# Editing a minibinder against MOB kinase activator 3B-like

The target was a MOB kinase activator 3B-like protein from Bilateria, and the sequence used may represent a single domain. The binding site was mostly helical, mixing hydrophobic side chains with histidines and basic residues, and included a short stretch of loop. The binder was a 93-residue helical miniprotein.

Target sequence: MWQMAAKVRGVPFPRNFLQICKKILCRLFRVFVHVYIHHFDRVIVMGAEAHVNTCYKHFYYFVTEMNLIDRKELEPLKEMTSRMCH

Starting design: DDDEEIARELGEAVYGAAERALENPPPNPEEYLVVIAAQAVFLARLASKEVRPIVKEILEEIGEVLRESNPSPDVERIFEELEELYEESVESD

Co-folded model of the target and the binder:
Amino acid sequence: MWQMAAKVRGVPFPRNFLQICKKILCRLFRVFVHVYIHHFDRVIVMGAEAHVNTCYKHFYYFVTEMNLIDRKELEPLKEMTSRMCH
Amino acid sequence: DDDEEIARELGEAVYGAAERALENPPPNPEEYLVVIAAQAVFLARLASKEVRPIVKEILEEIGEVLRESNPSPDVERIFEELEELYEESVESD
């Protein structure tokens, strides 16, 4: 997908772009884990539960569709992901 | 409260952007990196101090990638705005 986009644009991607994106997305996943495990009470108080859940669903579908994160990295939220995405 | 209102407005913007990206994936990765940055800033405002180092790392890495990619003016402007929002959340705590 992104190789096709680079060809259409005529602009080369930076070296190791795919590897860098995988690192960024792994870090974003860790932020999601931290929020869900340690700060969800605050999320509820602020009325942001639906927004956080939708952001996580978007993240999950994107990384799995594009194969950008190792499935074992998703383990900490495996049960929650199954409930949300089934 | 200004902080709660900012978080709610950012959450609505991030929600809309995420939904649109699922329906119409952006044609280039630079635009998607901005969506990732917006999500990270949104989460940093919800979780405050404990996720700030991770979010800062995300923004630094995205910024480095964008500088190497010659982003469009719109991408560059939006990313700068997200960096400003991140810095405001750090200062408000």
């Amino acid at each position: 997908m992104w190789q096709m986009a680079a060809k259409v644009r005529g602009v080369p991607f930076p070296r190791n772009f795919l590897q860098i994106c995988k690192k960024i997305l792994c870090r974003l996943f860790r932020v999601f884990v931290h929020v869900y495990i340690h700060h969800f009470d605050r999320v509820i108080v602020m009325g942001a539960e639906a927004h956080v859940n939708t952001c996580y669903k978007h993240f999950y579908y994107f990384v799995t569709e594009m194969n950008l994160i190792d499935r074992k990295e998703l383990e900490p939220l495996k049960e929650m992901t199954s409930r949300m995405c089934h | 409260d200004d902080d709660e209102e900012i978080a709610r407005e950012l959450g609505e913007a991030v929600y809309g952007a995420a939904e649109r990206a699922l329906e119409n994936p952006p044609p280039n990765p630079e635009e998607y990196l901005v969506v990732i940055a917006a999500q990270a800033v949104f989460l940093a405002r919800l979780a405050s101090k404990e996720v700030r180092p991770i979010v800062k790392e995300i923004l630094e890495e995205i910024g480095e990638v964008l500088r190497e990619s010659n982003p469009s003016p719109d991408v560059e402007r939006i990313f700068e705005e997200l960096e400003e929002l991140y810095e405001e959340s750090v200062e408000s705590d």

Every structure and binding outcome described here was computed, not measured. Each mutant was made from the best design so far, the incumbent, and compared with it. All edits were to the binder.

## D3→H

D3→H left the modelled interaction essentially unchanged. D3, at the start of the first helix, had no stable target contact, and histidine only grazed target M46, probably too lightly to matter. The starting design remained the incumbent.

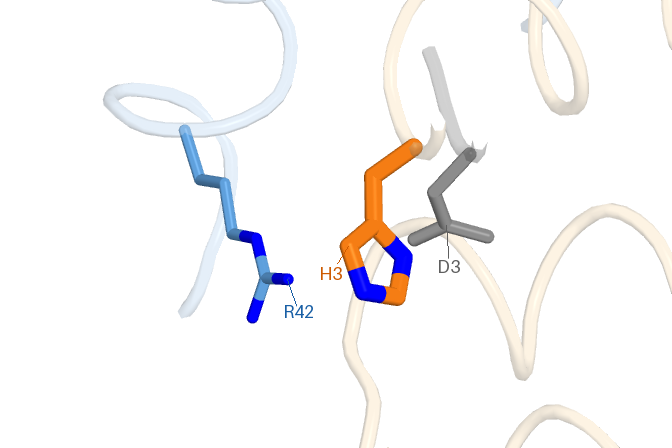
D3→H near target R42, with the old side chain in gray, the new one in orange and target residues in blue, as in all close-ups. These views use one predicted model apiece and draw its polar contacts as dashes; the text counts only contacts that most of the models share.

## L33→I, L46→M and E61→V

With L33→I, L46→M and E61→V together, the modelled interaction got weaker. In the second helix, L33 had brushed target F17, C21 and I24, while L46 had packed against target M46 and A48 and made a backbone hydrogen bond to target R42. In the third helix, E61 had formed a salt bridge with target K23, which valine cannot do. The mutant could not be placed reliably on the target, so no single edit could be blamed, and none was kept.

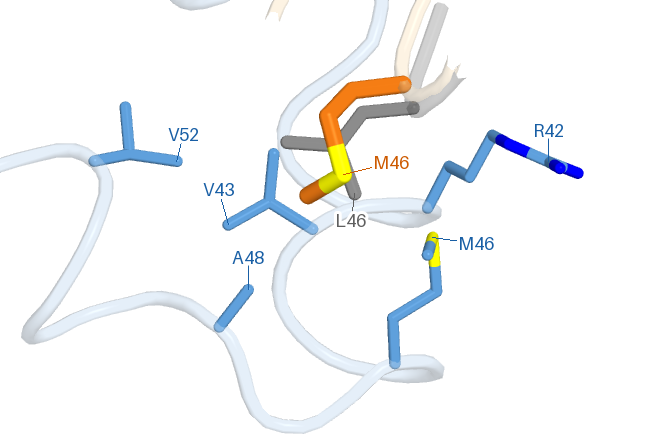
Binder L46→M with target R42, V43, M46, A48 and V52.

## A7→L

A7→L was expected to help. Alanine in the first helix had scarcely reached target M46, whereas the longer leucine packed against it, plausibly burying more of the nonpolar methionine. Further along the helix, binder E12 gained a hydrogen bond to target H51, and binder L22 met target Y61. This mutant became the incumbent.

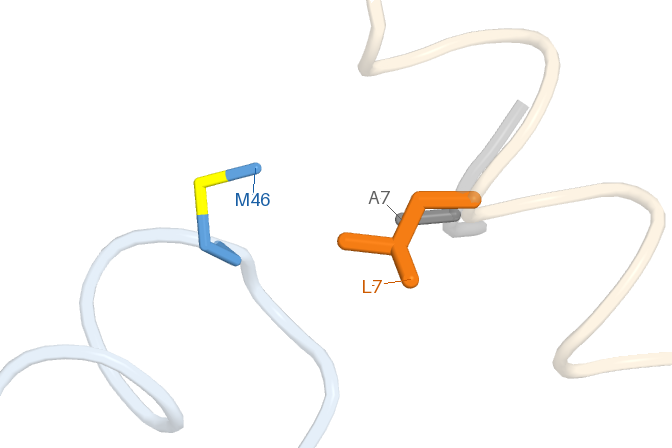
A7→L with target M46.

## A18→I

The modelled interaction got much weaker with A18→I. Alanine in the first helix had rested against target H58, and isoleucine reached target C55 as well. However, binder E12 lost its hydrogen bond to target H51, and binder V14 left target C55. The branched side chain may have been too large for the space, displacing its own helix. The edit was discarded.

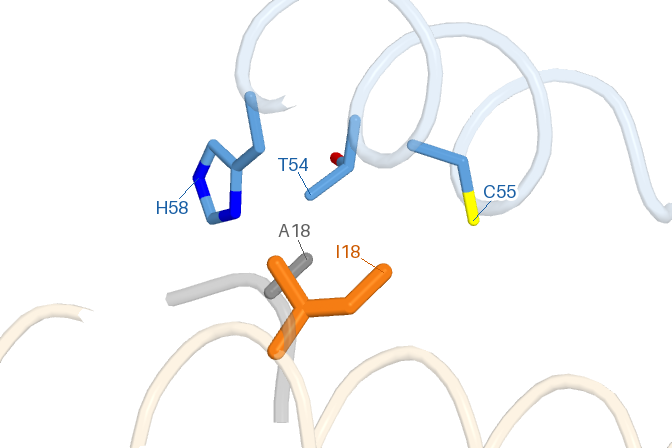
A18→I with target T54, C55 and H58.

## L22→E

L22→E was expected to hurt badly. Leucine, late in the first helix, had packed against the rings of target H58 and Y61, and the mutant had no dependable bound structure. A charged carboxylate was probably a poor substitute for that nonpolar cover. L22 was retained.

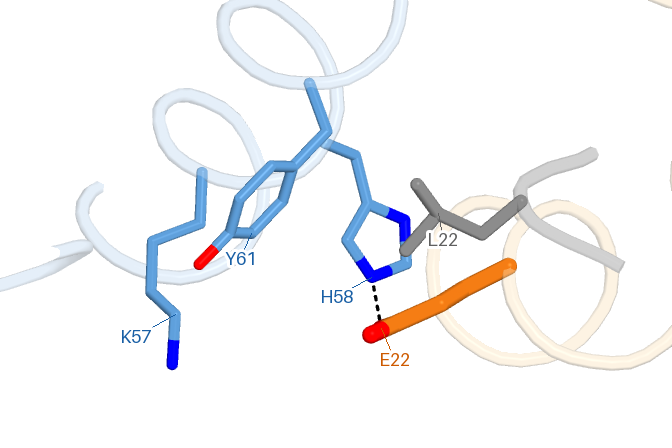
L22→E with target K57, H58 and Y61.

## I62→L

I62→L weakened the modelled interaction. Isoleucine in the third helix had packed against target I24, which leucine only skimmed, and binder Y32 lost contact with target W2. The two side chains are equal in size and similarly hydrophobic, so the position of the branch probably mattered. The incumbent stood.

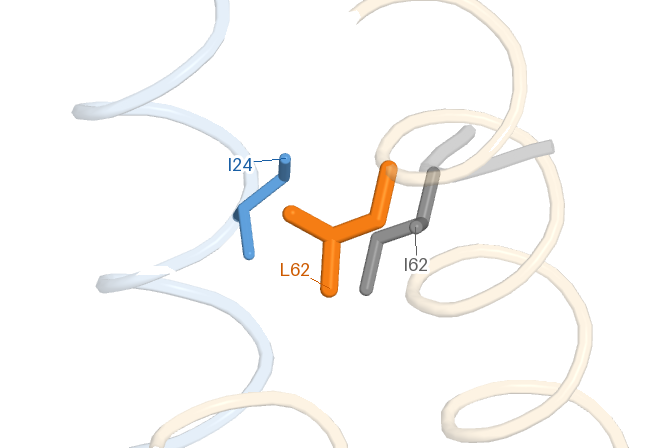
I62→L with target I24.

## Y32→H

After Y32→H, the modelled interaction got stronger. Tyrosine in the second helix had packed against target W2, H58 and F62. Histidine gave up W2 but kept F62, reached target Y61 and formed a hydrogen bond to H58. Binder Y15, L22 and P25 also gained contacts with target A50, K57 and Y61, respectively, although some packing around binder L46 and V55 was lost.

The smaller ring may have let this end of the binder settle closer while supplying a polar partner for H58. The new incumbent carried A7→L and Y32→H.

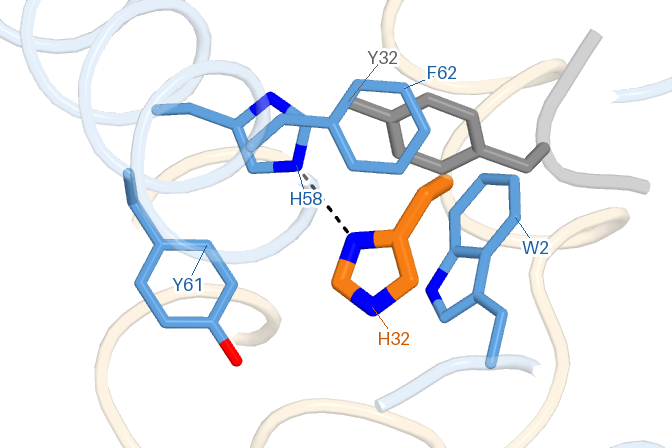
Y32→H with target W2, H58, Y61 and F62.

## A18→I, H32→A and I36→T

Combining A18→I, H32→A and I36→T was expected to hurt severely. I18 again reached target C55, and binder E12 lost its bond to target H51. A32 touched target W2 and F62 but could not form the hydrogen bond to target H58. In the second helix, the smaller, more polar T36 contacted target L25 in place of L28 and F62. Any of these changes could have contributed, and all were dropped.

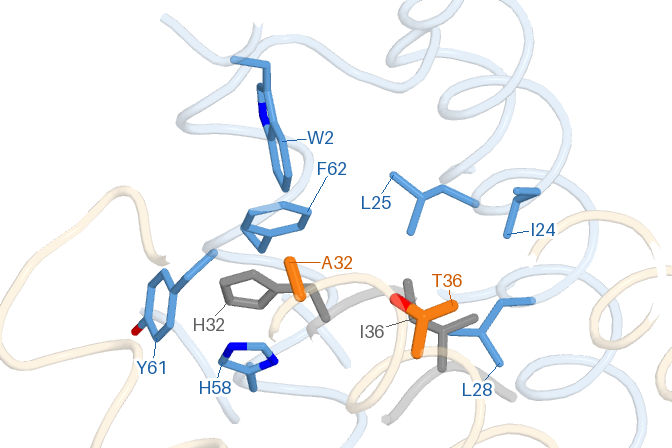
I36→T and H32→A with target W2, I24, L25, L28, H58, Y61 and F62.

## A18→I with H32 in place

On its own, A18→I made the modelled interaction much weaker. Isoleucine traded alanine's contact with target T54 for C55, while binder E12, V14 and Y15 lost contacts with target H51, C55 and A50, respectively. This edit was therefore enough to produce a large loss without the other two in the preceding mutant. The incumbent kept A18.

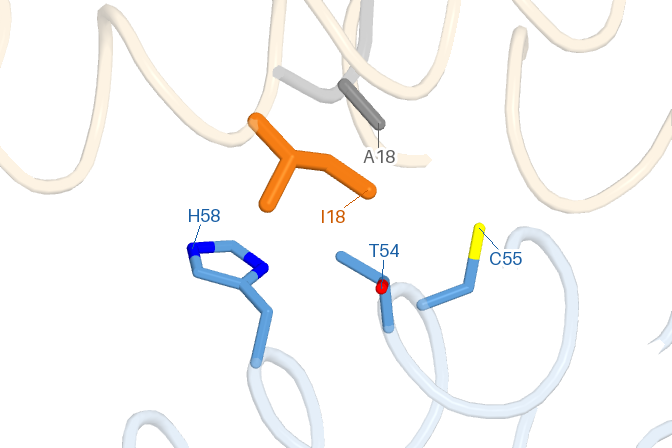
A18→I with target T54, C55 and H58.

## A18→F

A18→F brought a large drop in predicted binding. Phenylalanine kept the contact with target H58 but not T54, and binder E12, Y15 and L22 lost contacts with target H51, A50 and K57. Because an aromatic ring fared like a branched chain, bulk was the likely problem at this position. The mutant was rejected.

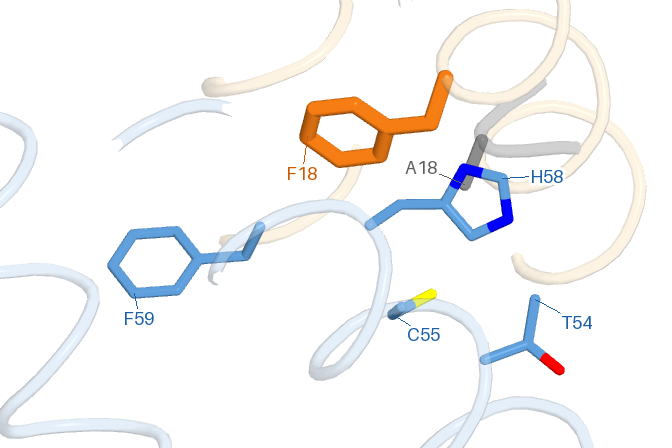
A18→F with target T54, C55, H58 and F59.

## Y15→L, N28→Q and A47→M

Together, Y15→L, N28→Q and A47→M were expected to hurt. In the first helix, L15 kept tyrosine's contacts with target H51 and T54 but lost A50. Q28 reached from a loop to target R9, where asparagine had made no lasting contact. In the second helix, M47 added target V35 and R42 to alanine's contact with H39.

Elsewhere, binder L7 left target M46, and binder H32 lost its hydrogen bond to target H58. Those losses may have outweighed the gains, but the edits were not tested separately. None was carried forward.

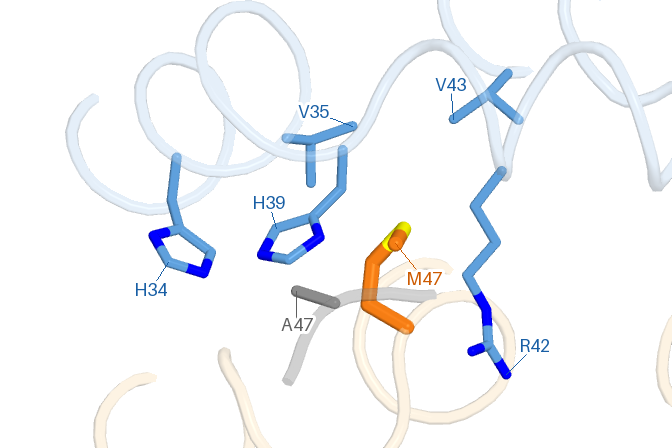
A47→M with target H34, V35, H39, R42 and V43.

## P25→Q

The modelled interaction weakened sharply with P25→Q. Proline, in the loop between the first two helices, had packed against target Y61, whereas glutamine found no consistent partner. Binder L33 and I36 also lost target F62. Proline's ring suits an aromatic face and restricts the backbone, so it may have both supplied a contact and positioned its neighbours. P25 stayed.

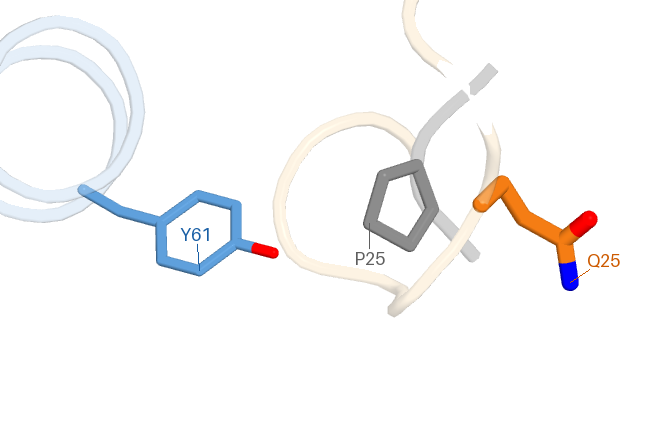
P25→Q with target Y61.

## D3→E

D3→E was expected neither to help nor to hurt. Neither acidic side chain made a persistent target contact, consistent with position 3 lying outside the interface. The incumbent was unchanged.

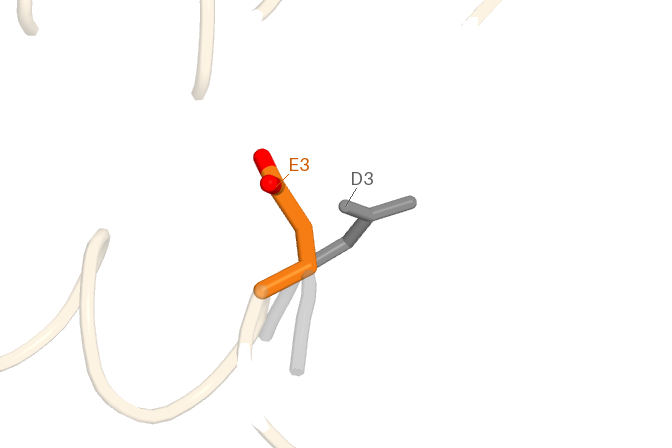
D3→E, with no target residue close enough to be drawn.

## E30→F, E50→D and E61→D

E30→F, E50→D and E61→D together strengthened the modelled interaction. In the second helix, E30 had only grazed target R9, whereas phenylalanine packed against the nonpolar patch of target F13, P14 and F17. In the third helix, D50 kept its contact with target H34 and added hydrogen bonds to H34 and H39. D61 stayed against target I24 and formed salt bridges with K23 and R27.

Each new side chain suited its surroundings chemically, but their individual contributions were unknown. All three passed into the new incumbent.

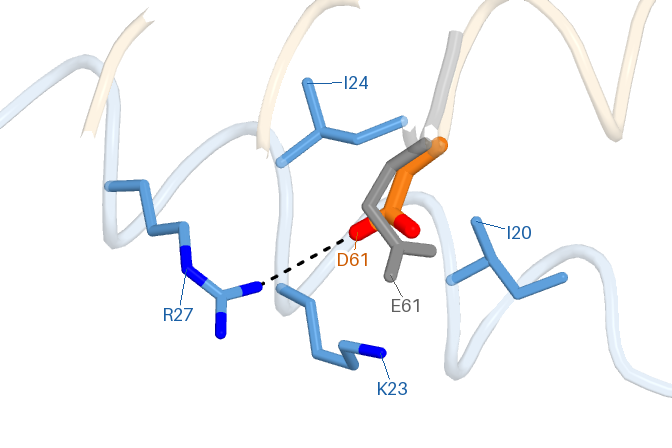
E61→D with target I20, K23, I24 and R27.

## A18→I with F30, D50 and D61 in place

In this background, A18→I was expected to hurt greatly. Isoleucine once more exchanged target T54 for C55, and binder E12, V14 and Y15 lost the same contacts as before. The edits elsewhere had apparently done nothing to relieve crowding at the first helix. Alanine was kept.

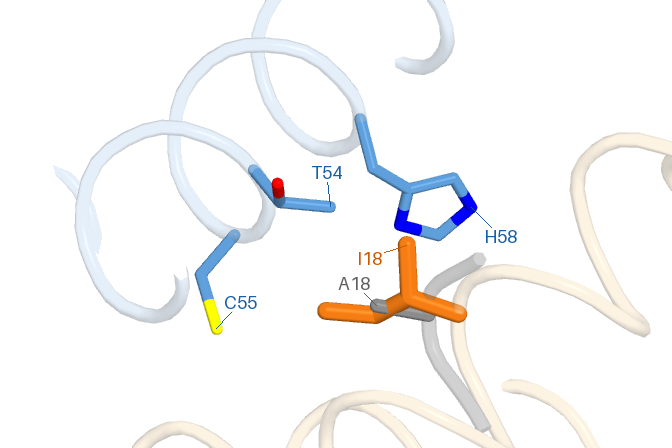
A18→I with target T54, C55 and H58.

## I54→E

With I54→E, the modelled interaction got weaker. Isoleucine in the third helix had packed against target R27 and V31. Glutamate instead formed salt bridges with target R27 and R30, while binder E57 and D61 lost theirs to R27. The new acid probably competed for an arginine that already had partners, at the cost of hydrophobic packing. The edit was not adopted.

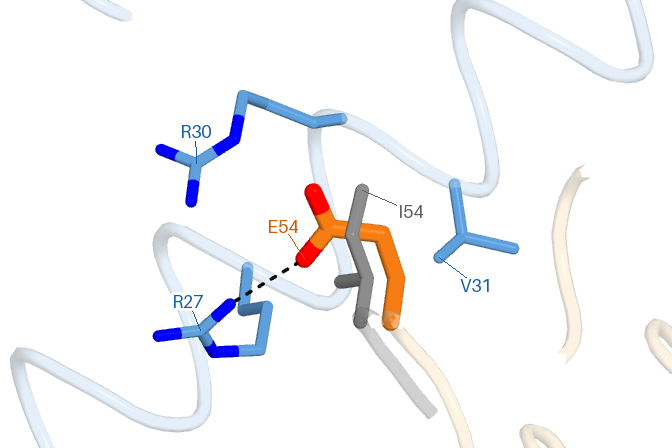
I54→E with target R27, R30 and V31.

## E4→R, A18→I and I54→E

The combination of E4→R, A18→I and I54→E left the modelled interaction far weaker. E4, early in the first helix, had made no stable contact, whereas arginine hydrogen-bonded to the backbone of target V45 and packed against M46. I18 lost target T54, and the bond between binder E12 and target H51 disappeared again. E54 formed a salt bridge with target R27 and this time touched V31.

A18→I and I54→E had each lowered predicted binding alone, and E4→R did not rescue them. Its own effect remained unknown, and the incumbent was retained.

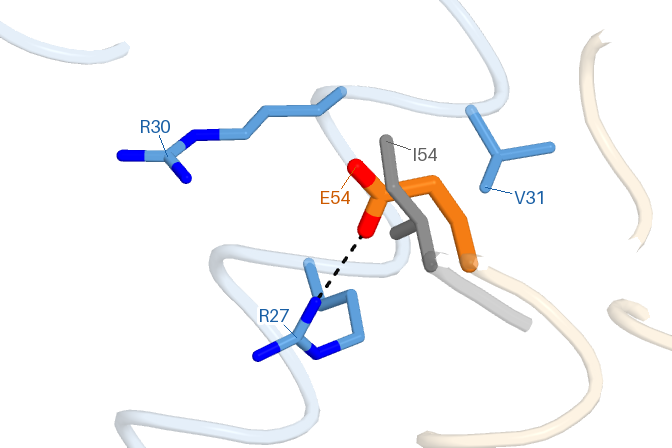
I54→E with target R27, R30 and V31.

## The final design

The best design carried A7→L, E30→F, Y32→H, E50→D and E61→D. Its modelled interaction was much stronger than that of the starting design, and its interface was predicted with confidence.

Final design: DDDEEILRELGEAVYGAAERALENPPPNPFEHLVVIAAQAVFLARLASKDVRPIVKEILEDIGEVLRESNPSPDVERIFEELEELYEESVESD

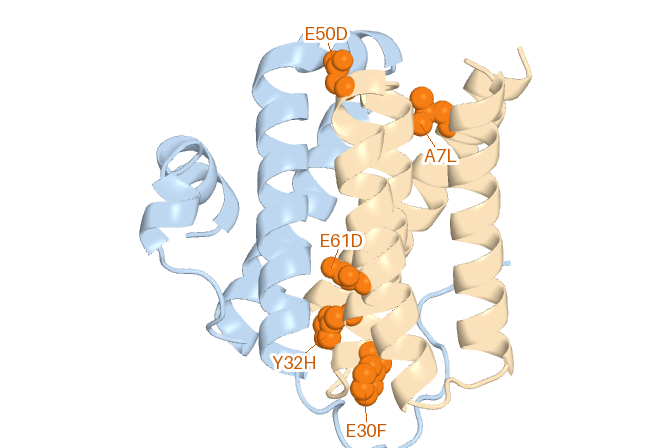
The final complex, with the target in pale blue, the binder in pale orange and the side chains that differ from the start as orange spheres.

## What the predictions favored

Along the binder's first helix, the predictions favored leucine at position 7 against target M46, a small alanine at 18 against target T54 and H58, and nonpolar L22 against target H58 and Y61. Loop residue P25 was preferred over glutamine beside target Y61. In the second helix, histidine at 32 offered both a hydrogen bond to target H58 and packing against Y61 and F62. Binder I36 and L43 covered the target's hydrophobic surface from L25 to V35, although neither was varied alone.

In the third helix, isoleucine was favored at 54, against target R27 and V31, and at 62, against target I24. Three further choices were supported only as a group: aromatic F30 on target F13, P14 and F17, acidic D50 beside target H34 and H39, and acidic D61 beside target K23 and R27. Position 3 made little difference.

The predictions argued against bulk at binder position 18, negative charge at 22 or 54, replacing P25 with a flexible polar residue, and treating leucine as equivalent to isoleucine at 62. New contacts generally did not help when they displaced established ones.